Reading an antibody interface on ribosomal protein bS6, one substitution at a time

Target, small ribosomal subunit protein bS6 from Chloroflexota: MSKNRIYELTVLIHPQLEEDARKQLVEQITKMVSVGEGADEQIAVTHWGSRSMAYEIKNSREAYYVYFEGPMDGSKIREVERQFTYNDDILRYLFVRKED
Starting antibody, VH and VL: VH: QVQLVQSGAEVKKPGASVKVSCKASGYTDDLVVINWVRQAPGQGLEWMGWIIPIPGRTNYAQKVQGRVTMTADTSTSTAYMDLRSLRSDDTAVYYCARPDGEGKYLKLYRMGVWGQGTTVTVSS VL: DIVMTQTPLSLSVTPGQPASISCKSSQSLVASAGETLLYWYLQKPGQPPQLLIYEASNRFSGVPDRFSGSGSGTDFTLKISRVEAEDVGIYYCMQGVQSPATFGQGTKVEIK

Predicted complex (target, then binder):
Amino acid sequence: MSKNRIYELTVLIHPQLEEDARKQLVEQITKMVSVGEGADEQIAVTHWGSRSMAYEIKNSREAYYVYFEGPMDGSKIREVERQFTYNDDILRYLFVRKED
Amino acid sequence: QVQLVQSGAEVKKPGASVKVSCKASGYTDDLVVINWVRQAPGQGLEWMGWIIPIPGRTNYAQKVQGRVTMTADTSTSTAYMDLRSLRSDDTAVYYCARPDGEGKYLKLYRMGVWGQGTTVTVSS
Amino acid sequence: DIVMTQTPLSLSVTPGQPASISCKSSQSLVASAGETLLYWYLQKPGQPPQLLIYEASNRFSGVPDRFSGSGSGTDFTLKISRVEAEDVGIYYCMQGVQSPATFGQGTKVEIK
Repeated sequence: MSKNRIYELTVLIHPQLEEDARKQLVEQITKMVSVGEGADEQIAVTHWGSRSMAYEIKNSREAYYVYFEGPMDGSKIREVERQFTYNDDILRYLFVRKED
Repeated sequence: QVQLVQSGAEVKKPGASVKVSCKASGYTDDLVVINWVRQAPGQGLEWMGWIIPIPGRTNYAQKVQGRVTMTADTSTSTAYMDLRSLRSDDTAVYYCARPDGEGKYLKLYRMGVWGQGTTVTVSS
Repeated sequence: DIVMTQTPLSLSVTPGQPASISCKSSQSLVASAGETLLYWYLQKPGQPPQLLIYEASNRFSGVPDRFSGSGSGTDFTLKISRVEAEDVGIYYCMQGVQSPATFGQGTKVEIK
């Protein structure tokens, strides 16, 4: 039916990324997944902050967790993956379609 | 390499509860998502639900909705599955499973890492 | 719920011979992003399941290349080009395109 379903996205960001740069990254992610102009305001962003990991990822035992929820364009997931692959500040991510 | 280690076997009476633990050890983002799957004796695999510990989101199979609670403690890298009002047909091996830790892109149901299983026996 | 139907339910194979397992879904397993969310697991006797194939055709790390997956939409096949004694167990397909995730009934593979 509609391509624009509600998604949840969890992103683990390198904790050494400075606050201003992290804010810019979060805004860029929001725009990448948004369904159109102005739709990024419909995406709720929750900063869970730094948390310890049981193992080192890219020389870090911590990650900064950010959670996004809202209408996203599922057809853009492959392009988002490409952008994340080249960004060393992103350690992990998980998309979940919030389906009813 | 990440490993999931589950709590030991349990024997319960109908109407009781059981809480199975699943501790991640080794490496990586440990508990980004944990699935729970059970297998009754001689039967196939049945998905029970998942938890995403941050922000604490859960999704349960309808068959166990209302009787199951999945929780996680990220400080100890441990997930829990609590099944209440046990019946004899809840007798099964209970597995926790998660995506493998390779690459940045995680798939919710790509269960590349499995716990050893916890046998729960419900008998009158 | 998406129903996953496996055939055959039991398969007896001479060592070194090929084996083929079919899995059919009650609806398409193609996700919004275009990937096919079909998985194959092997459960060896006394062990938890292990992932063999993800997204219909990709071998999981460490899985021998005698295992291959194919298919699209609703029809999928797992092939073992030359069955070995260590391949004995129950094979399950599973869909991950929507909740609840659902498994096929399993296919028991034995050596005769």

The target is a protein of the small ribosomal subunit, and the sequence shown may be one domain of it. The antibody sits across a strand-rich face that includes R5, Y7, E8, W48, Y67 and the run from L91 to R97, with helix residues such as G74, I77, R78 and E81 along one side. The surface is mixed: greasy patches lie beside both acidic and basic side chains. Residues are numbered sequentially along each chain, so antibody positions do not follow a standard antibody scheme.

In the starting antibody, VH I54 and P55 rest on W48 and its neighbors, while VH R57 forms a salt bridge with target E8. VH K104 reaches backbone groups at F84, T85, N87 and I90, and VL S32 and A33 touch the helix side. Everything here, structures and outcomes alike, is computed; nothing has been measured in a laboratory. Each design below is compared with the baseline, the best design so far.

The first design carries two substitutions, VH Y27H and VH L108F. It comes out far behind in the prediction, and the baseline stays. In the baseline, Y27 packs against target Y55 and L108 against target V96. The model offers no reliable placement for the variant, so its new contacts cannot be read. Histidine is smaller and more polar than tyrosine, while phenylalanine is bulkier than leucine; either change might disturb the fit, and the pair cannot be separated here.

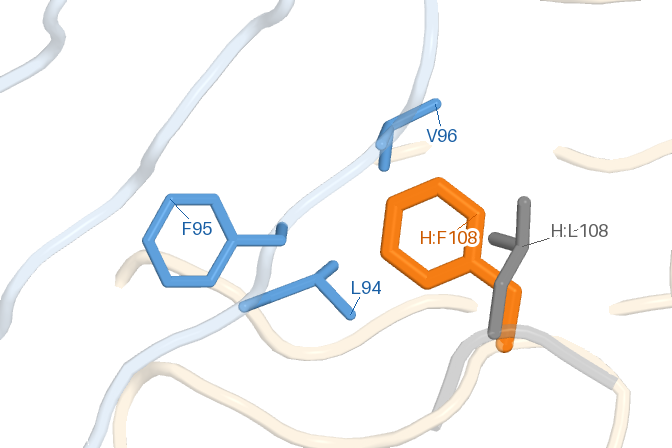
VH L108F near target L94, F95 and V96, with the old side chain in gray, the new one in orange and the target's residues in blue, the variant being laid onto the earlier design's pose. Only one of the repeated predictions is pictured each time, with dashes for its possible hydrogen bonds; only those that persist from model to model count as bonds in the text.

Next come VH I54E and VH R57S together. This design is predicted to be strongly deleterious, so the baseline is unchanged. I54 lies against target W48, R51 and Y65, and R57 pairs with target E8 while sitting near the like-charged K98. No dependable pose emerges for the variant. A plausible reading is that the two changes remove a greasy contact and a positive charge facing E8, though this design does not say which matters more.

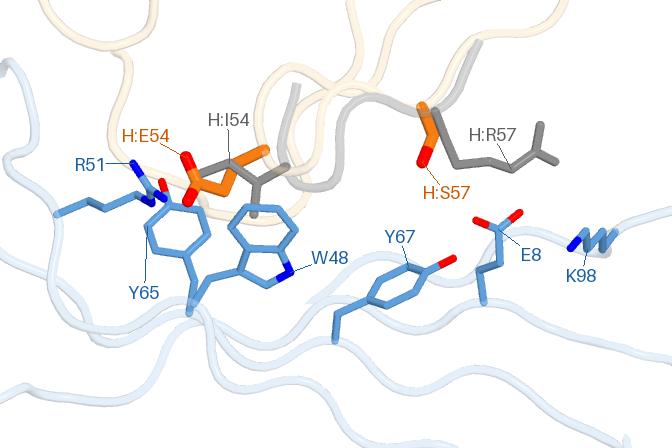
VH I54E and R57S near target E8, W48, R51, Y65, Y67 and K98, with the variant laid onto the earlier design's pose.

VH R57Q then stands alone. It is far less likely to bind, by the model, and the baseline holds. Glutamine is polar but uncharged, so it cannot form the salt bridge that R57 makes with target E8. Losing that charge pairing is the likeliest reason for the drop, although the variant's own pose is too uncertain to show what replaces it.

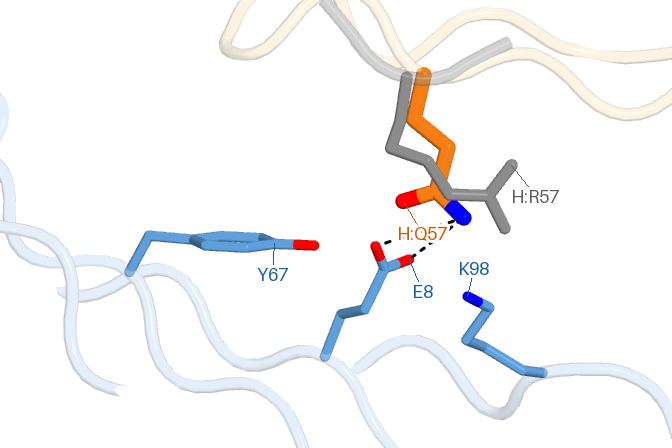
VH R57Q near target E8, Y67 and K98.

Another design combines VH D29Y, VH W50Y and VH Y105F. It is predicted to be about neutral, and it is not carried forward. D29 has no steady partner in the baseline, whereas Y29 packs on target Y55 and R92. Elsewhere, Y50 has only a faint contact with V96 where W50 packed firmly, F105 keeps E81 and Y93 but loses I77, and VH I52 no longer packs on L94. The gains and losses may roughly cancel.

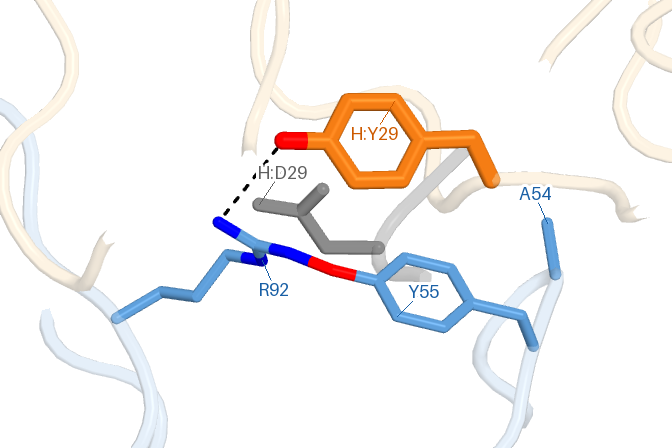
VH D29Y near target A54, Y55 and R92, with the old binder laid onto the new pose.

The following design holds VH Y27K, VH D29E and VH K104R. By the score it is far inferior, and the baseline remains. K104 hydrogen-bonds through its side chain to the backbone of target F84, T85, N87 and I90, and also packs on I90, L91 and Y93. Arginine keeps the positive charge but is larger, so charge alone may not be enough at this spot. With no trustworthy pose and two other substitutions present, that remains a suspicion.

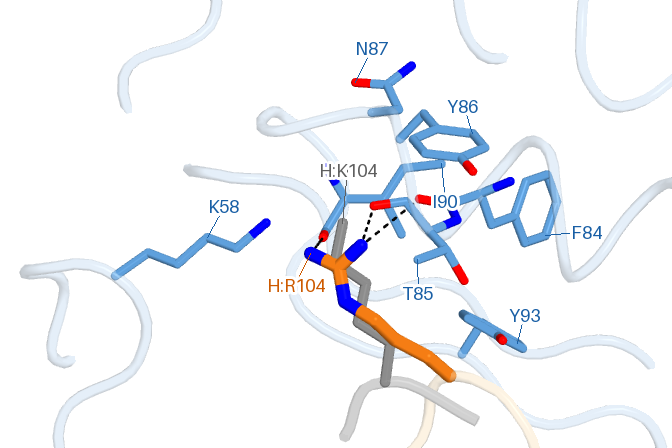
VH K104R near target K58, F84, T85, Y86, N87, I90 and Y93.

VH T28Q is a single substitution. The model sees it as about neutral, so it is left out of the baseline. T28 makes only slight contact with target A54, Y55 and R92, while Q28 hydrogen-bonds to R92 and packs on it. VH V32 also gains L12, and VH L106 gains Y93. The contact list looks richer without a matching predicted gain, and the contacts do not explain why.

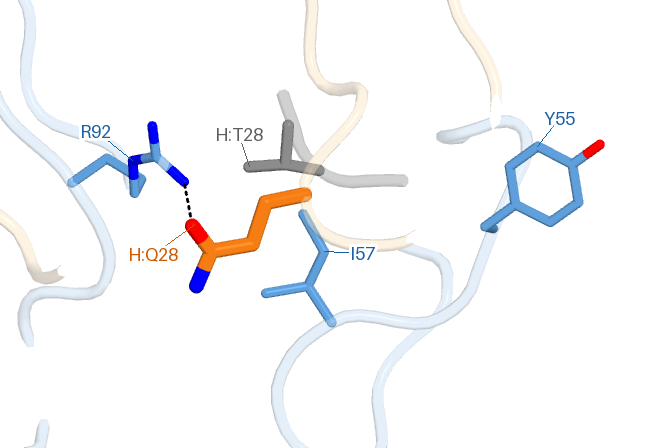
VH T28Q near target Y55, I57 and R92.

Two substitutions, one in each chain, make up the next design: VH I54L and VL S32D. It comes out ahead in the prediction and becomes the new baseline. L54 keeps the same neighbors as I54, namely target W48, R51 and Y65. The larger change is in VL, where S32 packed only on G74. D32 forms salt bridges with target R5 and R97, hydrogen-bonds to Y7, and packs on K3 and G74. A negative charge among basic residues plausibly helps, but the two substitutions are not tested apart.

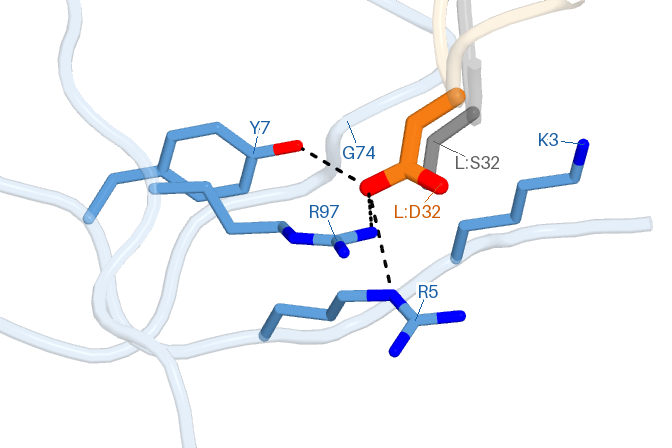
VL S32D near target K3, R5, Y7, G74 and R97.

On that baseline, VH R57Y and VH K104E are made together. The result falls far behind in the prediction, and the baseline stands. Tyrosine lacks the charge with which R57 meets target E8. Glutamate reverses the charge of K104, whose side chain bonds to the backbone of F84, T85, N87 and I90. Both changes give up favorable features, but the pose is unreliable and the blame cannot be divided.

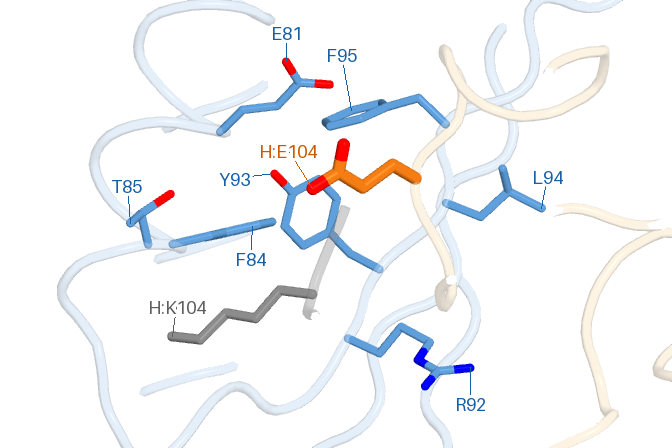
VH K104E near target E81, F84, T85, R92, Y93, L94 and F95, with the variant laid onto the earlier design's pose.

VH G101S, VH K104H and VL D32S come as a trio. This design is predicted to be severely deleterious and is dropped. In the baseline, the backbone of G101 hydrogen-bonds to target Y55 and R92, K104 holds its cluster of backbone groups, and D32 pairs with R5 and R97. Serine at VL 32 gives up the negative charge, and histidine at VH 104 is shorter than lysine. Again no clear pose is available to show which loss weighs most.

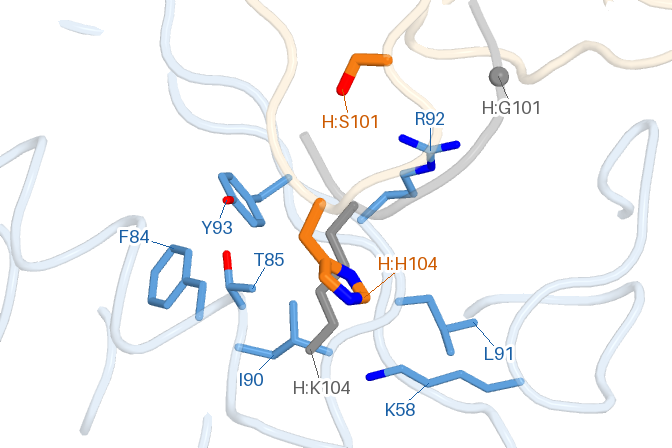
VH G101S and K104H near target K58, F84, T85, I90, L91, R92 and Y93.

VH K104H also appears by itself. It is inferior by the score, plainly though not drastically, and the baseline is kept. This time the pose can be read: H104 hydrogen-bonds to target E81 and packs on it, but the bonds to the backbone of F84, T85, N87 and I90 are gone, as is the packing on T85, I90, L91 and Y93. VH Y105 also loses Y93. One new polar contact probably does not repay that many lost ones.

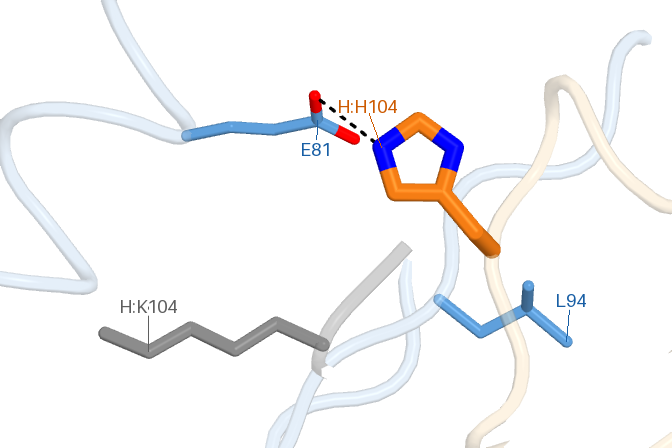
VH K104H near target E81 and L94, with the old binder laid onto the new pose.

The next design brings VH P55Y, VH Y105K and VL Q98H. It is predicted to be beneficial and becomes the baseline. Y55 keeps the packing of P55 on target W48 and Y67 and adds a hydrogen bond to E8. K105 still packs on E81 and Y93, now with a salt bridge to E81. VL H98 hydrogen-bonds to D100, where Q98 had only a slight touch on E99. Nearby, VH L106 gains a backbone bond with Y93 but loses packing on R92, and VH L108 packs on L94. Added polar pairing may underlie the improvement, with no single substitution earning the credit.

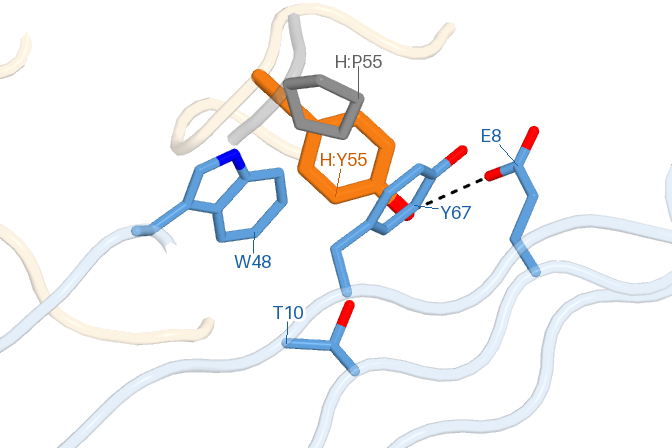
VH P55Y near target E8, T10, W48 and Y67.

VH Y55T and VH L108F are then combined. The design is far less likely to bind, by the model, and the baseline survives. T55 loses the hydrogen bond to target E8 and the packing on W48, leaving only a light touch on Y67. F108 still packs on L94, as L108 did. The visible losses are therefore at position 55, which makes the smaller, non-aromatic threonine a reasonable suspect, though not a proven one.

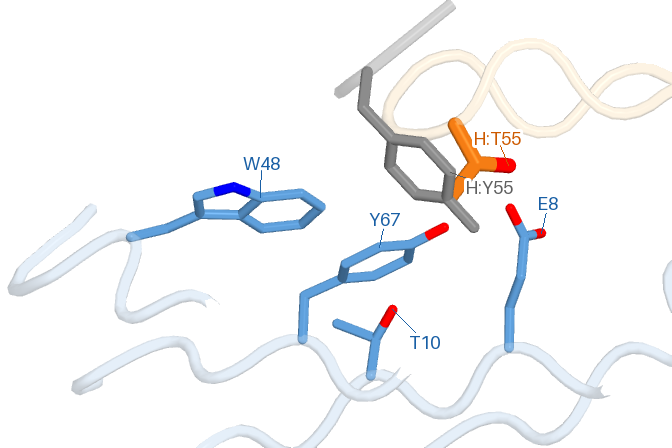
VH Y55T near target E8, T10, W48 and Y67.

VH K107Y is another lone substitution. It comes out ahead in the prediction and joins the baseline. K107 has no steady target contact, and Y107 makes only a slight one with L94. VH L106 regains packing on R92, while VH L31 loses L12 and VH L108 loses L94. These small exchanges do not explain the gain.

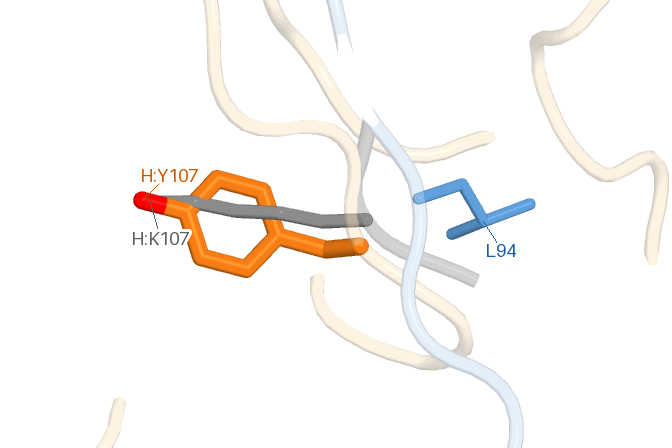
VH K107Y near target L94.

VH R110N follows, also alone. It is predicted to be neutral, and the baseline does not change. Neither R110 nor N110 has a steady contact with the target. The one listed difference is elsewhere: VH R57 no longer packs on E8. A residue that does not reach the target plausibly has little direct influence.

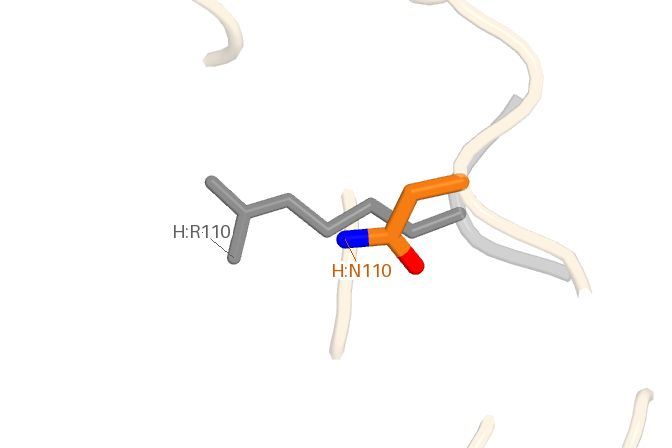
VH R110N, with no target residue close enough to be drawn.

VH Y27T, VH L108P and VL V97A form another trio. The score puts it level with the baseline, which is retained. T27 loses the packing of Y27 on target Y55, P108 packs on L94, and A97 keeps the hydrogen bond from its backbone to R97. VH D30, L31 and I52 gain contacts with Y65, Y93 and V96 respectively, while VH L106 loses R92 and VL D32 loses G74. The mixed changes may offset one another.

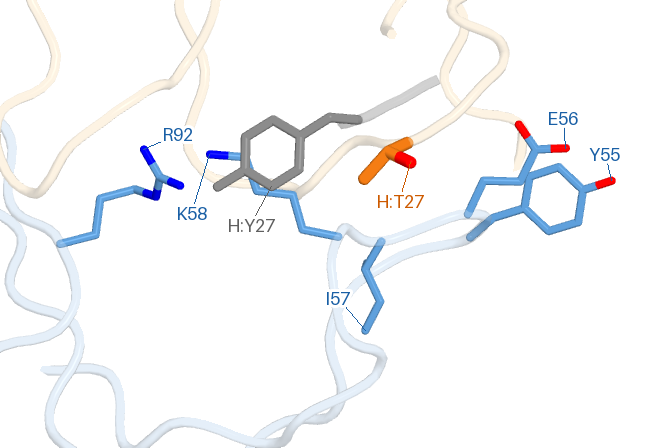
VH Y27T near target Y55, E56, I57, K58 and R92.

VH D29Y and VH G101F are paired in the next design. It is predicted to be about neutral and is not adopted. In this baseline D29 forms a salt bridge with target R92 and a hydrogen bond to Y55, and Y29 has no steady contact. F101 loses the backbone hydrogen bond to R92 but packs on Y55 and R92. That new aromatic packing may compensate for what is lost.

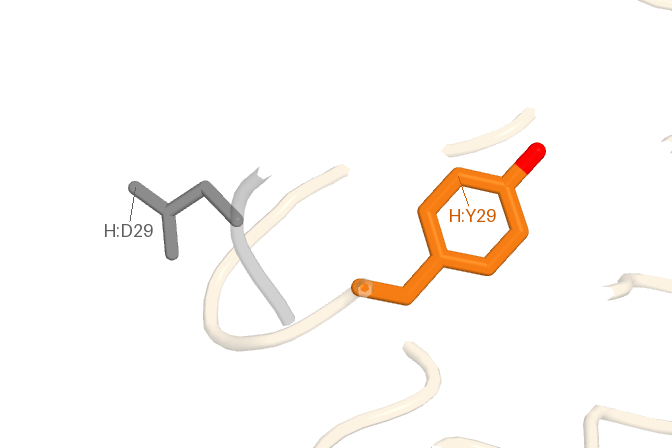
VH D29Y with the old binder laid onto the new pose, where no target residue is close enough to be drawn.

The best design overall is the baseline that took in VH K107Y. It carries VH I54L, P55Y, Y105K and K107Y with VL S32D and Q98H, and is predicted to be far superior to the starting antibody.

Final antibody, VH and VL: VH: QVQLVQSGAEVKKPGASVKVSCKASGYTDDLVVINWVRQAPGQGLEWMGWIIPLYGRTNYAQKVQGRVTMTADTSTSTAYMDLRSLRSDDTAVYYCARPDGEGKKLYLYRMGVWGQGTTVTVSS VL: DIVMTQTPLSLSVTPGQPASISCKSSQSLVADAGETLLYWYLQKPGQPPQLLIYEASNRFSGVPDRFSGSGSGTDFTLKISRVEAEDVGIYYCMQGVHSPATFGQGTKVEIK

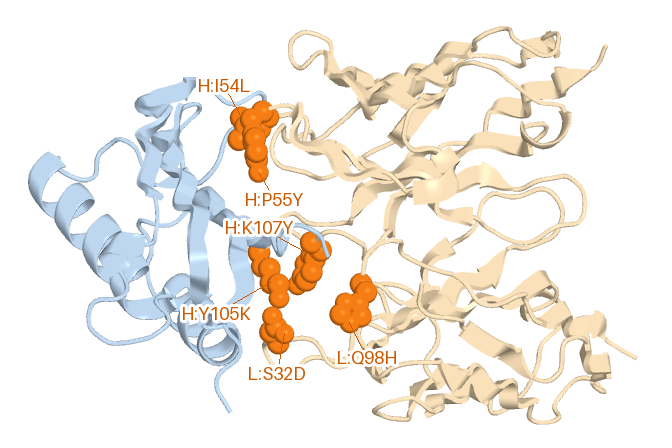
The whole final complex, with the target in pale blue, the binder in pale orange and the side chains that differ from the start as orange spheres.

What this target wants, as far as the predictions favor anything, is charge matched to charge around a greasy core. At VH 57, keep arginine facing E8: glutamine alone is strongly disfavored, and the designs with serine or tyrosine there also fail badly in the model. At VH 104, keep lysine. Histidine alone is worse, and arginine and glutamate appear only in poorly ranked combinations.

At VH 54, a greasy side chain suits W48 and Y65; leucine sits in a favored pair, glutamate in a disfavored one. At VH 55, tyrosine can both pack on W48 and Y67 and bond to E8, and threonine loses most of this. Lysine at VH 105 suits E81, and aspartate at VL 32 suits R5 and R97, but both arrived with other substitutions, so their separate worth is unsettled.

Other positions look more forgiving. VH 29 accepts tyrosine in two neutral combinations, and VH 28 and 110 each tolerate the one change made. VH 27 and 108 give mixed results that depend on their companions. Tyrosine at VH 107 is favored on its own, for reasons the contacts leave open. The main things to avoid are removing the positive charge at VH 57 and replacing the lysine at VH 104; beyond that, a longer contact list does not guarantee a better prediction.